Sequence edits at the interface of a nanobody modelled against a DUF370 domain-containing protein

The target was a DUF370 domain-containing protein from Bacillota, and the binder was a nanobody of 121 residues. Both the structures and the outcomes described here were computed, not measured, so whether any of these designs binds in reality remains unknown.

Target sequence: MYIHLGNEISVSDKCVTGIFDLENTTIGKATKEFLERAEREKRVVNVSYEMPKSFIVCNERGREVVYISQISVATLRKRANTLF

Starting nanobody sequence: QVQLQESGGGVVGPGGSLRLACAFSGRISSISAMAWFRQTPGEERDFVAAITLLLGRTSYGDFVEGRFTITRDNAKNTVNLQMNFLKPEDTADYYCAAELVLQPGDRYDYWGQGTQVTVSS

Computed backbone of the complex, before any changes:
């Protein structure tokens, strides 16, 4: 099954390792460092540059990829048929 | 494919200001960072400034000396280079470039056609 992240971009639910909130929390130090490392290593795919609400961590062929989506965590978790 | 279009170049006197813009389109989700380079004839391209598209982290070439500011406008899919206190040495062709996600090494795979900046002495 595929989870739609916006802008005609979808990921296999089998590759998803986590779905995380960006809109309702102050980003803690660990999350900021995670995103900074992912960006520096060119592992961030910006599905939309406007109003990011979530980031989705995927393992794609042994490589960790981080998707930035404007779709809320609640909506994405419902699409994944799982609760995170 | 990513497409890049520079604008804002022109002629200015020493101490003047210019604002360059780079519009990007196409497969823009594949872009990790945007950068400006400059080139004078017979020389290699010099790094001017870069900005990452998620966190907005910036870097500048040493010769910038705080005179230039790179910014992004996510709503318009543009990056801008505000250039202040321009010197004759800043005369060059300025190129916008895009760094792609998930590519090995530090490289820019897409380039604009350039915009000329001339600072008359």
């Amino acid at each position: 099954m595929y989870i739609h992240l916006g802008n005609e971009i979808s990921v296999s639910d089998k590759c998803v390792t986590g779905i995380f909130d960006l809109e309702n929390t102050t980003i803690g130090k660990a999350t900021k460092e995670f995103l900074e490392r992912a960006e520096r290593e060119k592992r961030v795919v910006n599905v939309s540059y406007e109003m990011p609400k979530s980031f989705i961590v995927c393992n794609e062929r042994g490589r960790e990829v981080v998707y930035i989506s404007q779709i809320s965590v609640a909506t994405l978790r419902k699409r994944a048929n799982t609760l995170f | 494919q990513v497409q890049l279009q520079e604008s804002g170049g022109g002629v200015v006197g020493p101490g003047g200001s210019l604002r360059l813009a780079c519009a990007f389109s196409g497969r823009i989700s594949s872009i990790s960072a945007m950068a400006w380079f400059r080139q004078t004839p017979g020389e290699e391209r010099d790094f001017v400034a870069a900005i990452t598209l998620l966190l907005g982290r910036t870097s500048y070439g040493d010769f910038v000396e705080g005179r230039f500011t790179i910014t992004r406008d996510n709503a318009k899919n543009t990056v801008n280079l505000q250039m202040n206190f321009l010197k004759p040495e800043d005369t060059a062709d300025y190129y916008c470039a895009a760094e792609l996600v998930l590519q090995p090494g530090d490289r820019y795979d897409y380039w604009g056609q350039g915009t000329q900046v001339t600072v008359s002495s």

In the starting model, the nanobody sat across a surface built from a target helix (L35, E36, E39), neighbouring strands (V44, V45, N46, R63, V65, I68) and nearby loops that included K42 and Y49. CDR2 made the most varied contacts. The binder's L54 lay on the target's L35, V44 and I68, a greasy patch, while L55 packed against L35, E36 and E39; the backbones of both residues hydrogen-bonded to E39. T52 also hydrogen-bonded to E39, and L53 rested on Y49. In CDR3, L102 paired backbone to backbone with K42 and reached R63, Q103 and G105 made backbone hydrogen bonds to K42, and E99 packed on that same lysine. I28 in CDR1 and N74 in the framework both held Y49. One contact looked unfavourable: the binder's R57 lay close to R40, which carries the same charge.

The first round tested V101I in CDR3. The modelled interface deteriorated greatly, and the parent was kept. V101 had made only slight contact with K42, V44 and V45, and with isoleucine the model no longer settled on a dependable pose. The extra bulk may have been hard to fit in this spot, although no contacts could be read to confirm it.

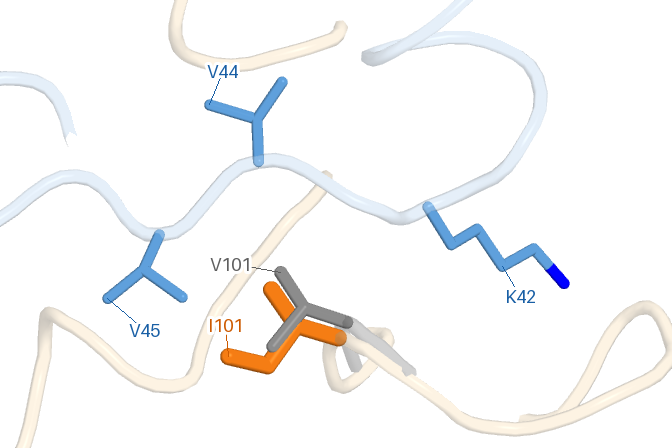
Close-up of V101I near target residues K42, V44 and V45, with the old side chain in gray, the new one in orange and the target in blue. Throughout, dashed lines are the polar contacts of just the one model drawn; the text counts only contacts that most of the models share.

In the next round, the edit was L54R in CDR2. A large predicted loss followed, so L54 stayed. The leucine had covered L35, V44 and I68, and the arginine variant gave no reliable placement on the target. A likely reason is that a charged side chain is poorly suited to a hydrophobic patch.

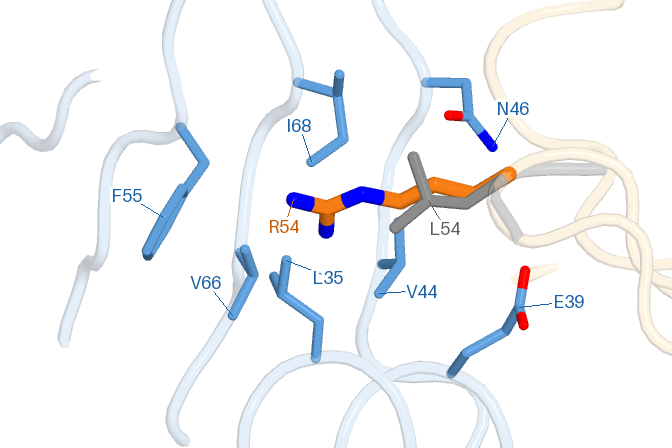
Close-up of L54R, laid onto the earlier design's pose, with target residues L35, E39, V44 and I68 among those drawn.

L54I then placed a different hydrophobic residue at the same position. It was predicted to be strongly deleterious, and the parent was unchanged. Isoleucine is as greasy as leucine but branches closer to the backbone, so shape, and not polarity alone, probably matters here. The pose was again too uncertain to show which contacts were lost.

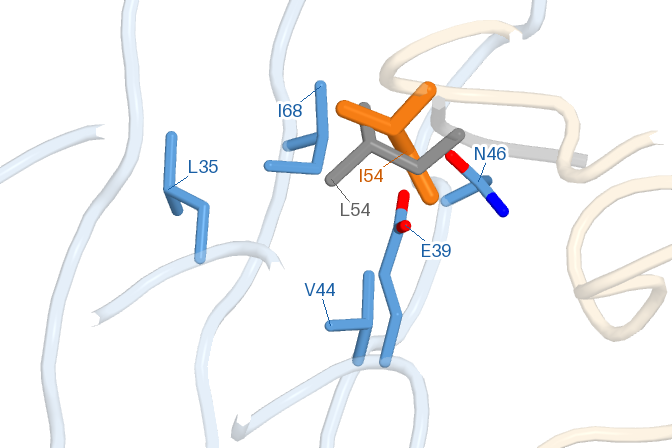
Close-up of L54I beside target residues L35, E39, V44, N46 and I68.

The following round moved one residue along CDR2 with L55V. The modelled interface deteriorated sharply, and the edit was dropped. L55 had packed on L35, E36 and E39, with its backbone bonded to E39. Valine is shorter and may not have filled the same space, but without a trustworthy pose this stays an inference.

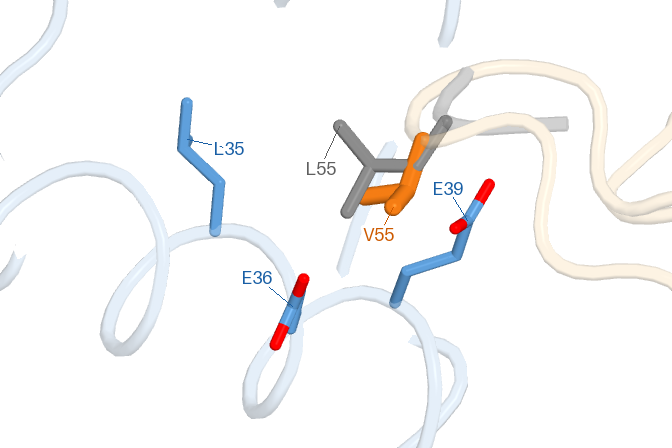
Close-up of L55V against target residues L35, E36 and E39.

Attention returned to CDR3 with L102N. This produced a large predicted loss, and L102 was retained. In the parent, this leucine joined K42 through its backbone and lay against R63. The asparagine model had no dependable arrangement; its polar side chain presumably offered less hydrophobic packing than leucine.

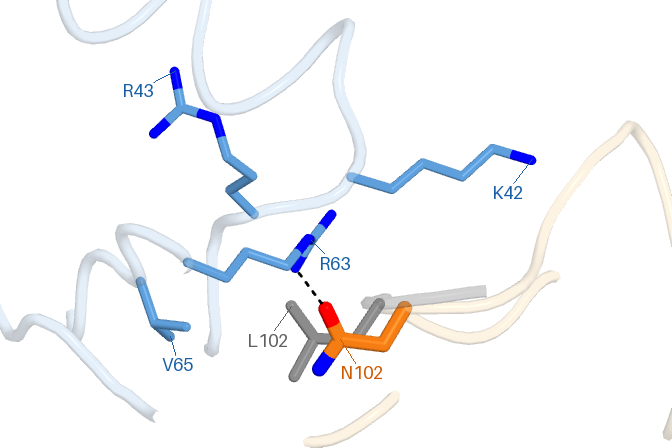
Close-up of L102N near target residues K42, R43, R63 and V65.

Two edits were then made together, T52V in CDR2 and D106Q in CDR3. The pair was predicted to be strongly deleterious and was not carried forward. T52 had hydrogen-bonded to E39, which valine's side chain cannot do, whereas D106 had made only marginal contact with K42. The missing hydrogen bond is a plausible cause, but the pairing leaves the blame unassigned, and the pose was unreliable.

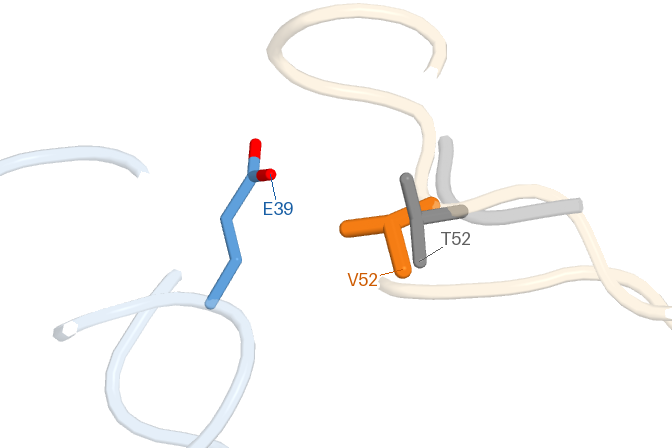
Close-up of T52V facing target residue E39.

V101L was the next edit, made at the CDR3 position beside K42, V44 and V45. The modelled interface deteriorated by a wide margin, and valine remained. Leucine, like isoleucine, is larger than valine, and neither gave a firm pose. This is consistent with limited room at position 101, though the contacts cannot prove it.

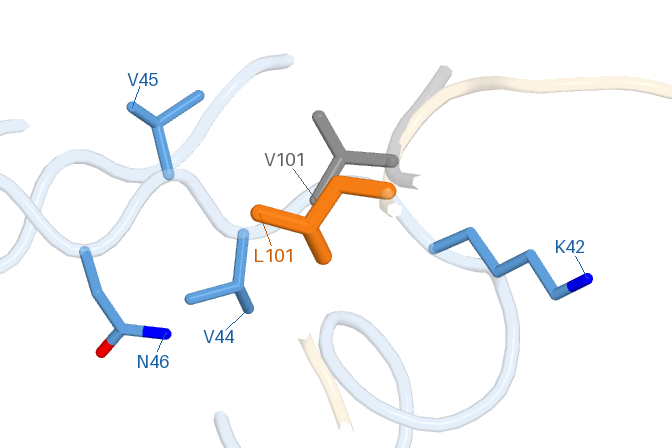
Close-up of V101L near target residues K42, V44, V45 and N46.

Position 54 was edited once more, this time to phenylalanine, L54F. A large predicted gain resulted, and F54 became part of the parent. The listed contacts did not change: the ring packed on L35, V44 and I68, and the backbone kept its hydrogen bond to E39. Phenylalanine's broader aromatic surface may cover this hydrophobic patch more fully than leucine did.

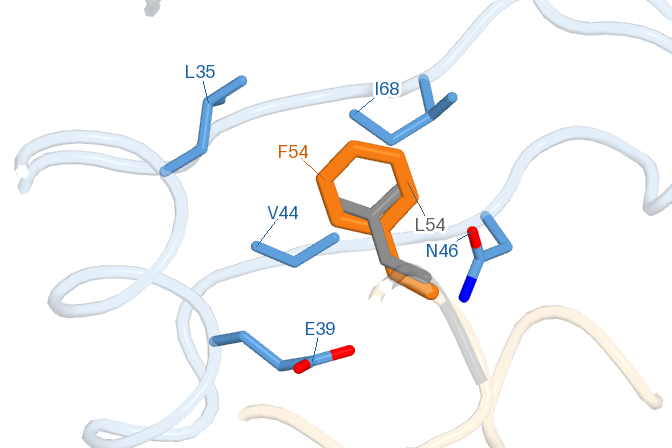
Close-up of L54F over target residues L35, E39, V44, N46 and I68.

In CDR1, S32N replaced one polar residue with a larger one. The modelled interface improved, and N32 joined F54 in the parent. Both serine and asparagine packed on K42, while the salt bridge that E99 had formed with that lysine disappeared from the model. The contacts therefore do not account for the gain.

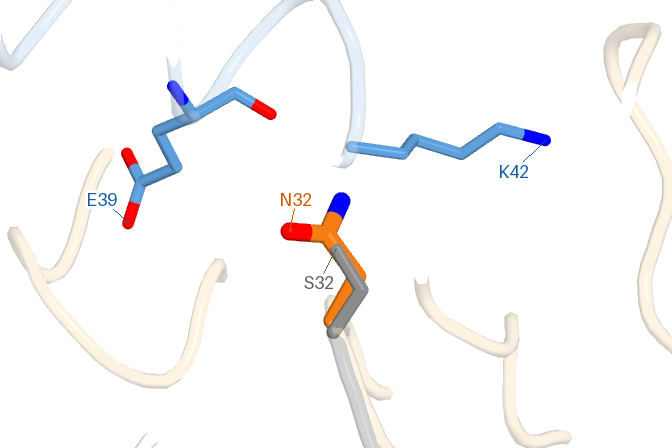
Close-up of S32N beside target residues E39 and K42.

T52S and F54Y were introduced together in CDR2. A predicted loss followed, and both edits were discarded. Serine kept the hydrogen bond and packing to E39, and tyrosine kept the contacts with L35, V44 and I68 as well as the backbone bond to E39. Tyrosine's added hydroxyl may suit a greasy patch less well, but the unchanged contacts do not show which edit was responsible.

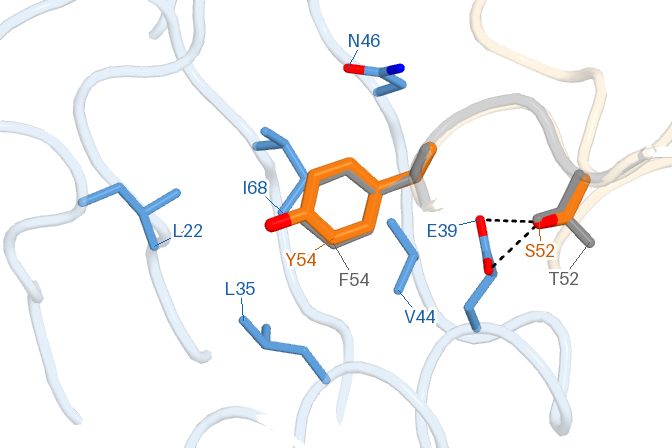
Close-up of T52S and F54Y with target residues L22, L35, E39, V44, N46 and I68.

E99L removed a negative charge from CDR3. It was predicted to be deleterious, and E99 was kept. Both side chains packed on K42, so contact alone does not separate them. Glutamate's charge is opposite to that of the lysine and leucine has none, which offers a reasonable explanation.

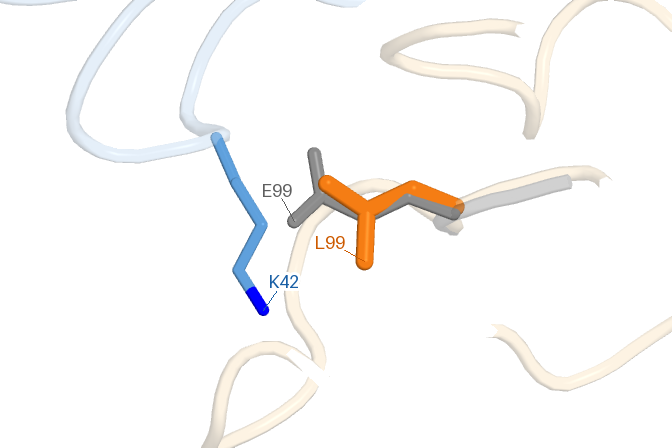
Close-up of E99L against target residue K42.

With R57I, a positive charge was taken out of CDR2. The edit was predicted to be roughly neutral, and the parent kept its arginine. R57 had packed on R40 despite their like charges; isoleucine relieved that clash but touched E36 and E39 only lightly, while F54 gained packing on E39. These changes may have offset one another.

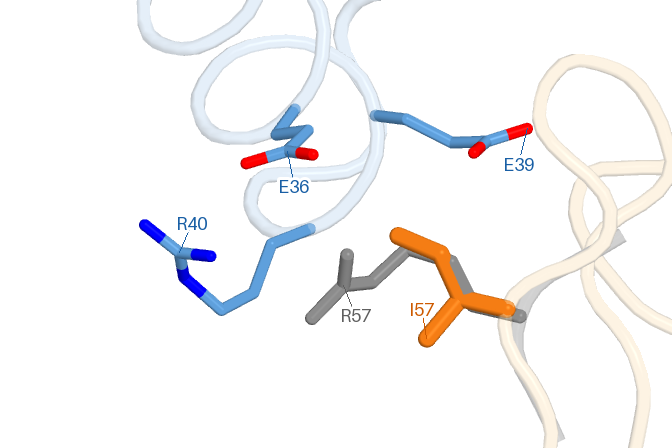
Close-up of R57I near target residues E36, E39 and R40.

The next round combined L53G in CDR2 with Q103G in CDR3. A severe predicted loss followed, and neither edit was kept. At position 53, packing on Y49 shrank to faint contact with E39, N46 and Y49, as might be expected when a side chain is removed. At position 103, the backbone hydrogen bond to K42 survived, and V101 gained packing on V44. The loss at position 53 is the more visible one, but the two edits were not separated.

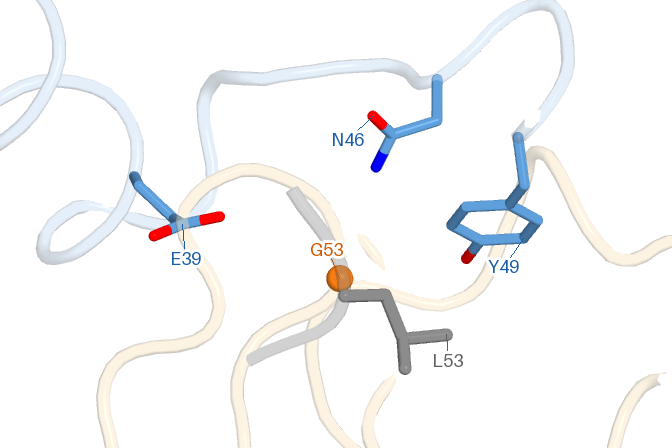
Close-up of L53G beside target residues E39, N46 and Y49.

L102I tested a second hydrophobic residue at that CDR3 position. The modelled interface deteriorated, so the leucine stayed. L102 had paired with K42 through the backbone and packed on R63; I102 held no steady contact with the target. Since the two residues are similarly hydrophobic, the different branching of isoleucine is the likelier source of the trouble.

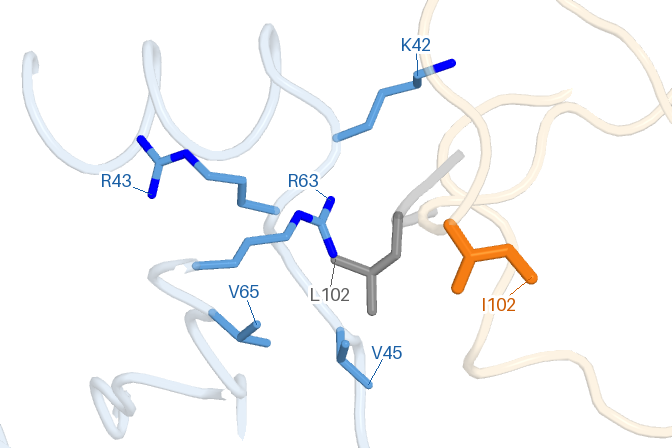
Close-up of L102I near target residues K42, R43, V45, R63 and V65.

I31L in CDR1 and L102G in CDR3 were tried together. The outcome was a predicted loss, and the parent stood. Position 31 grazed N46 and Y49 both before and after. G102 preserved the backbone pairing with K42 and added a backbone bond to R63, and E99 regained its salt bridge with K42, yet the packing on R63 was gone. That lost packing may have outweighed the new polar contacts, though the edits cannot be judged separately.

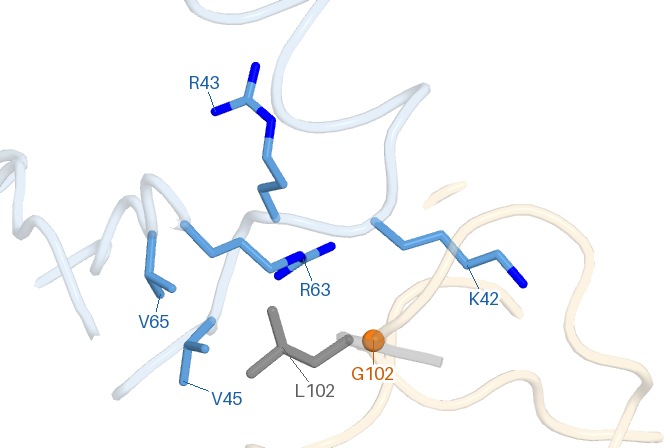
Close-up of L102G with target residues K42, R43, V45, R63 and V65.

T52H brought a bulkier, ring-bearing side chain to CDR2. It was predicted to be deleterious, and T52 remained. Histidine still packed on E39 but no longer hydrogen-bonded to it, and extra packing of F54 on E39 did not compensate. Loss of the hydrogen bond is the simplest reading.

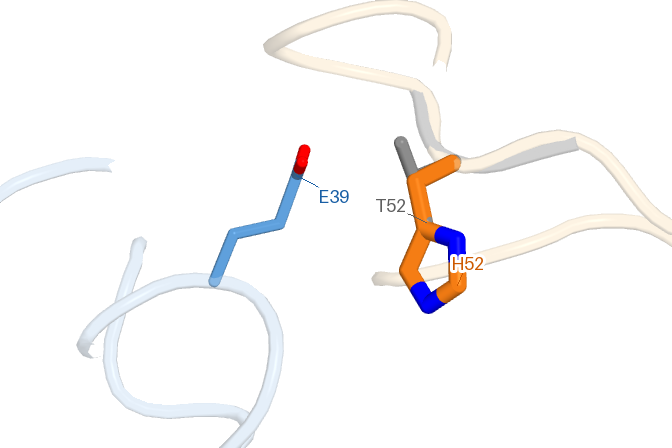
Close-up of T52H facing target residue E39.

S29L in CDR1 and L53M in CDR2 were made as a pair. The modelled interface improved, and both entered the parent. S29 had barely met the target, whereas L29 packed on S48 and Y49; M53 stayed on Y49, as L53 had. Elsewhere, R72 gained packing on Y49, E99 recovered its salt bridge with K42, and N74 lost its packing on Y49. Added hydrophobic contact from L29 probably helped, but the share owed to each edit is unknown.

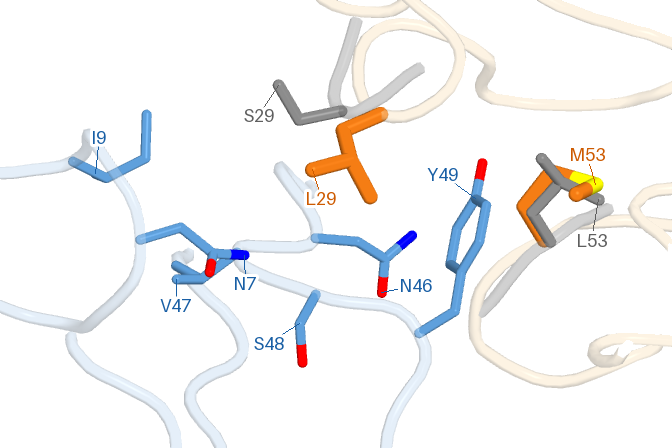
Close-up of S29L and L53M around target residues N7, I9, N46, V47, S48 and Y49.

T52D then placed an acid opposite the target's E39. A large predicted loss followed, and threonine was retained. The hydrogen bond and packing of T52 could not be traced in the variant, whose pose was unreliable. Repulsion between two negative charges is a probable cause.

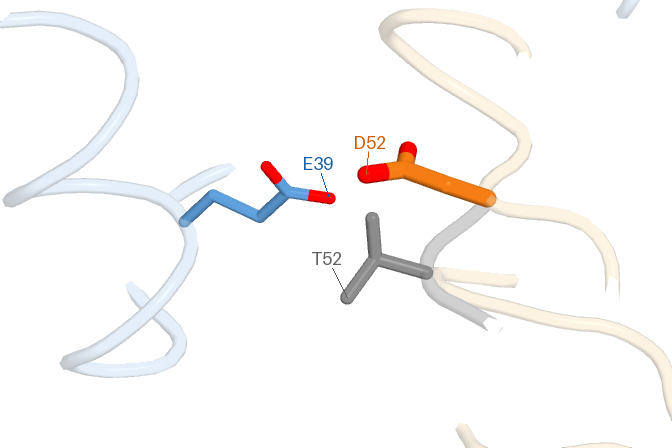
Close-up of T52D facing target residue E39.

The last round tested G105Y in CDR3. The predicted effect was close to neutral, and the parent was left as it was. G105 had hydrogen-bonded to K42 through its backbone, while Y105 made no steady contact; R72's packing on Y49 and E99's salt bridge with K42 also vanished. Why these losses cost so little is not clear from the contacts.

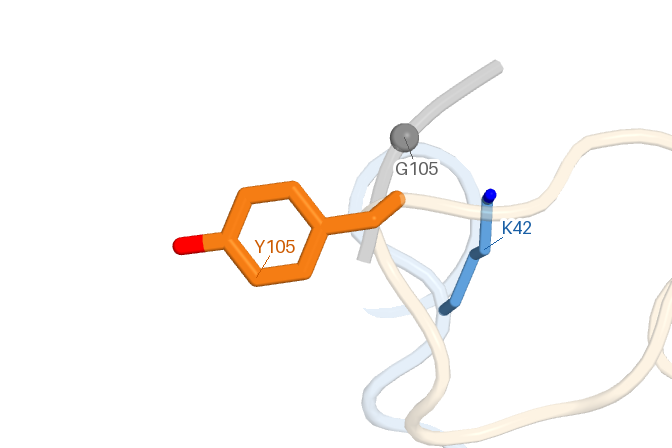
Close-up of G105Y near target residue K42.

The best design overall was therefore the parent carrying S29L, S32N, L53M and L54F, with a predicted interface far better than that of the starting nanobody.

Final nanobody sequence: QVQLQESGGGVVGPGGSLRLACAFSGRILSINAMAWFRQTPGEERDFVAAITMFLGRTSYGDFVEGRFTITRDNAKNTVNLQMNFLKPEDTADYYCAAELVLQPGDRYDYWGQGTQVTVSS

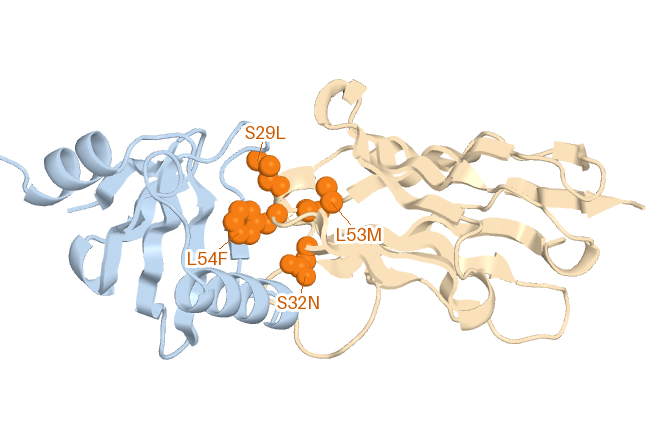
The whole final complex, with the target in pale blue, the binder in pale orange and the side chains that differ from the start as orange spheres.

Taken together, the predictions favor a binder that matches three features of this target. The first is the hydrophobic patch of L35, V44 and I68, where position 54 favored phenylalanine over leucine, while arginine and isoleucine fared badly; tyrosine was tested only alongside T52S, so its verdict is less certain. Beside it, leucine at 55 was preferred to valine. The second is the charged pair E39 and K42. Threonine at 52, which hydrogen-bonds to E39, outperformed histidine and aspartate, and the paired tests with valine and serine also went against change. An acid at 99 suits K42 better than leucine does, and asparagine at 32 was favored over serine; in the final model it hydrogen-bonds to the backbone of E39. The third is Y49, with neighbouring S48, where hydrophobic side chains at 29 and 53 were favored as a pair, and where glycine at 53 looked poor, though it was tested with Q103G.

In CDR3, the predictions support leucine at 102, which in the final model packs on R43, V45, R63 and V65, and they advise against enlarging V101. Positions 57 and 105 appeared more tolerant of the single changes tried. What the models disfavor most clearly is a charge placed on the greasy patch, a second acid facing E39, and the assumption that one hydrophobic residue can stand in for another of different shape.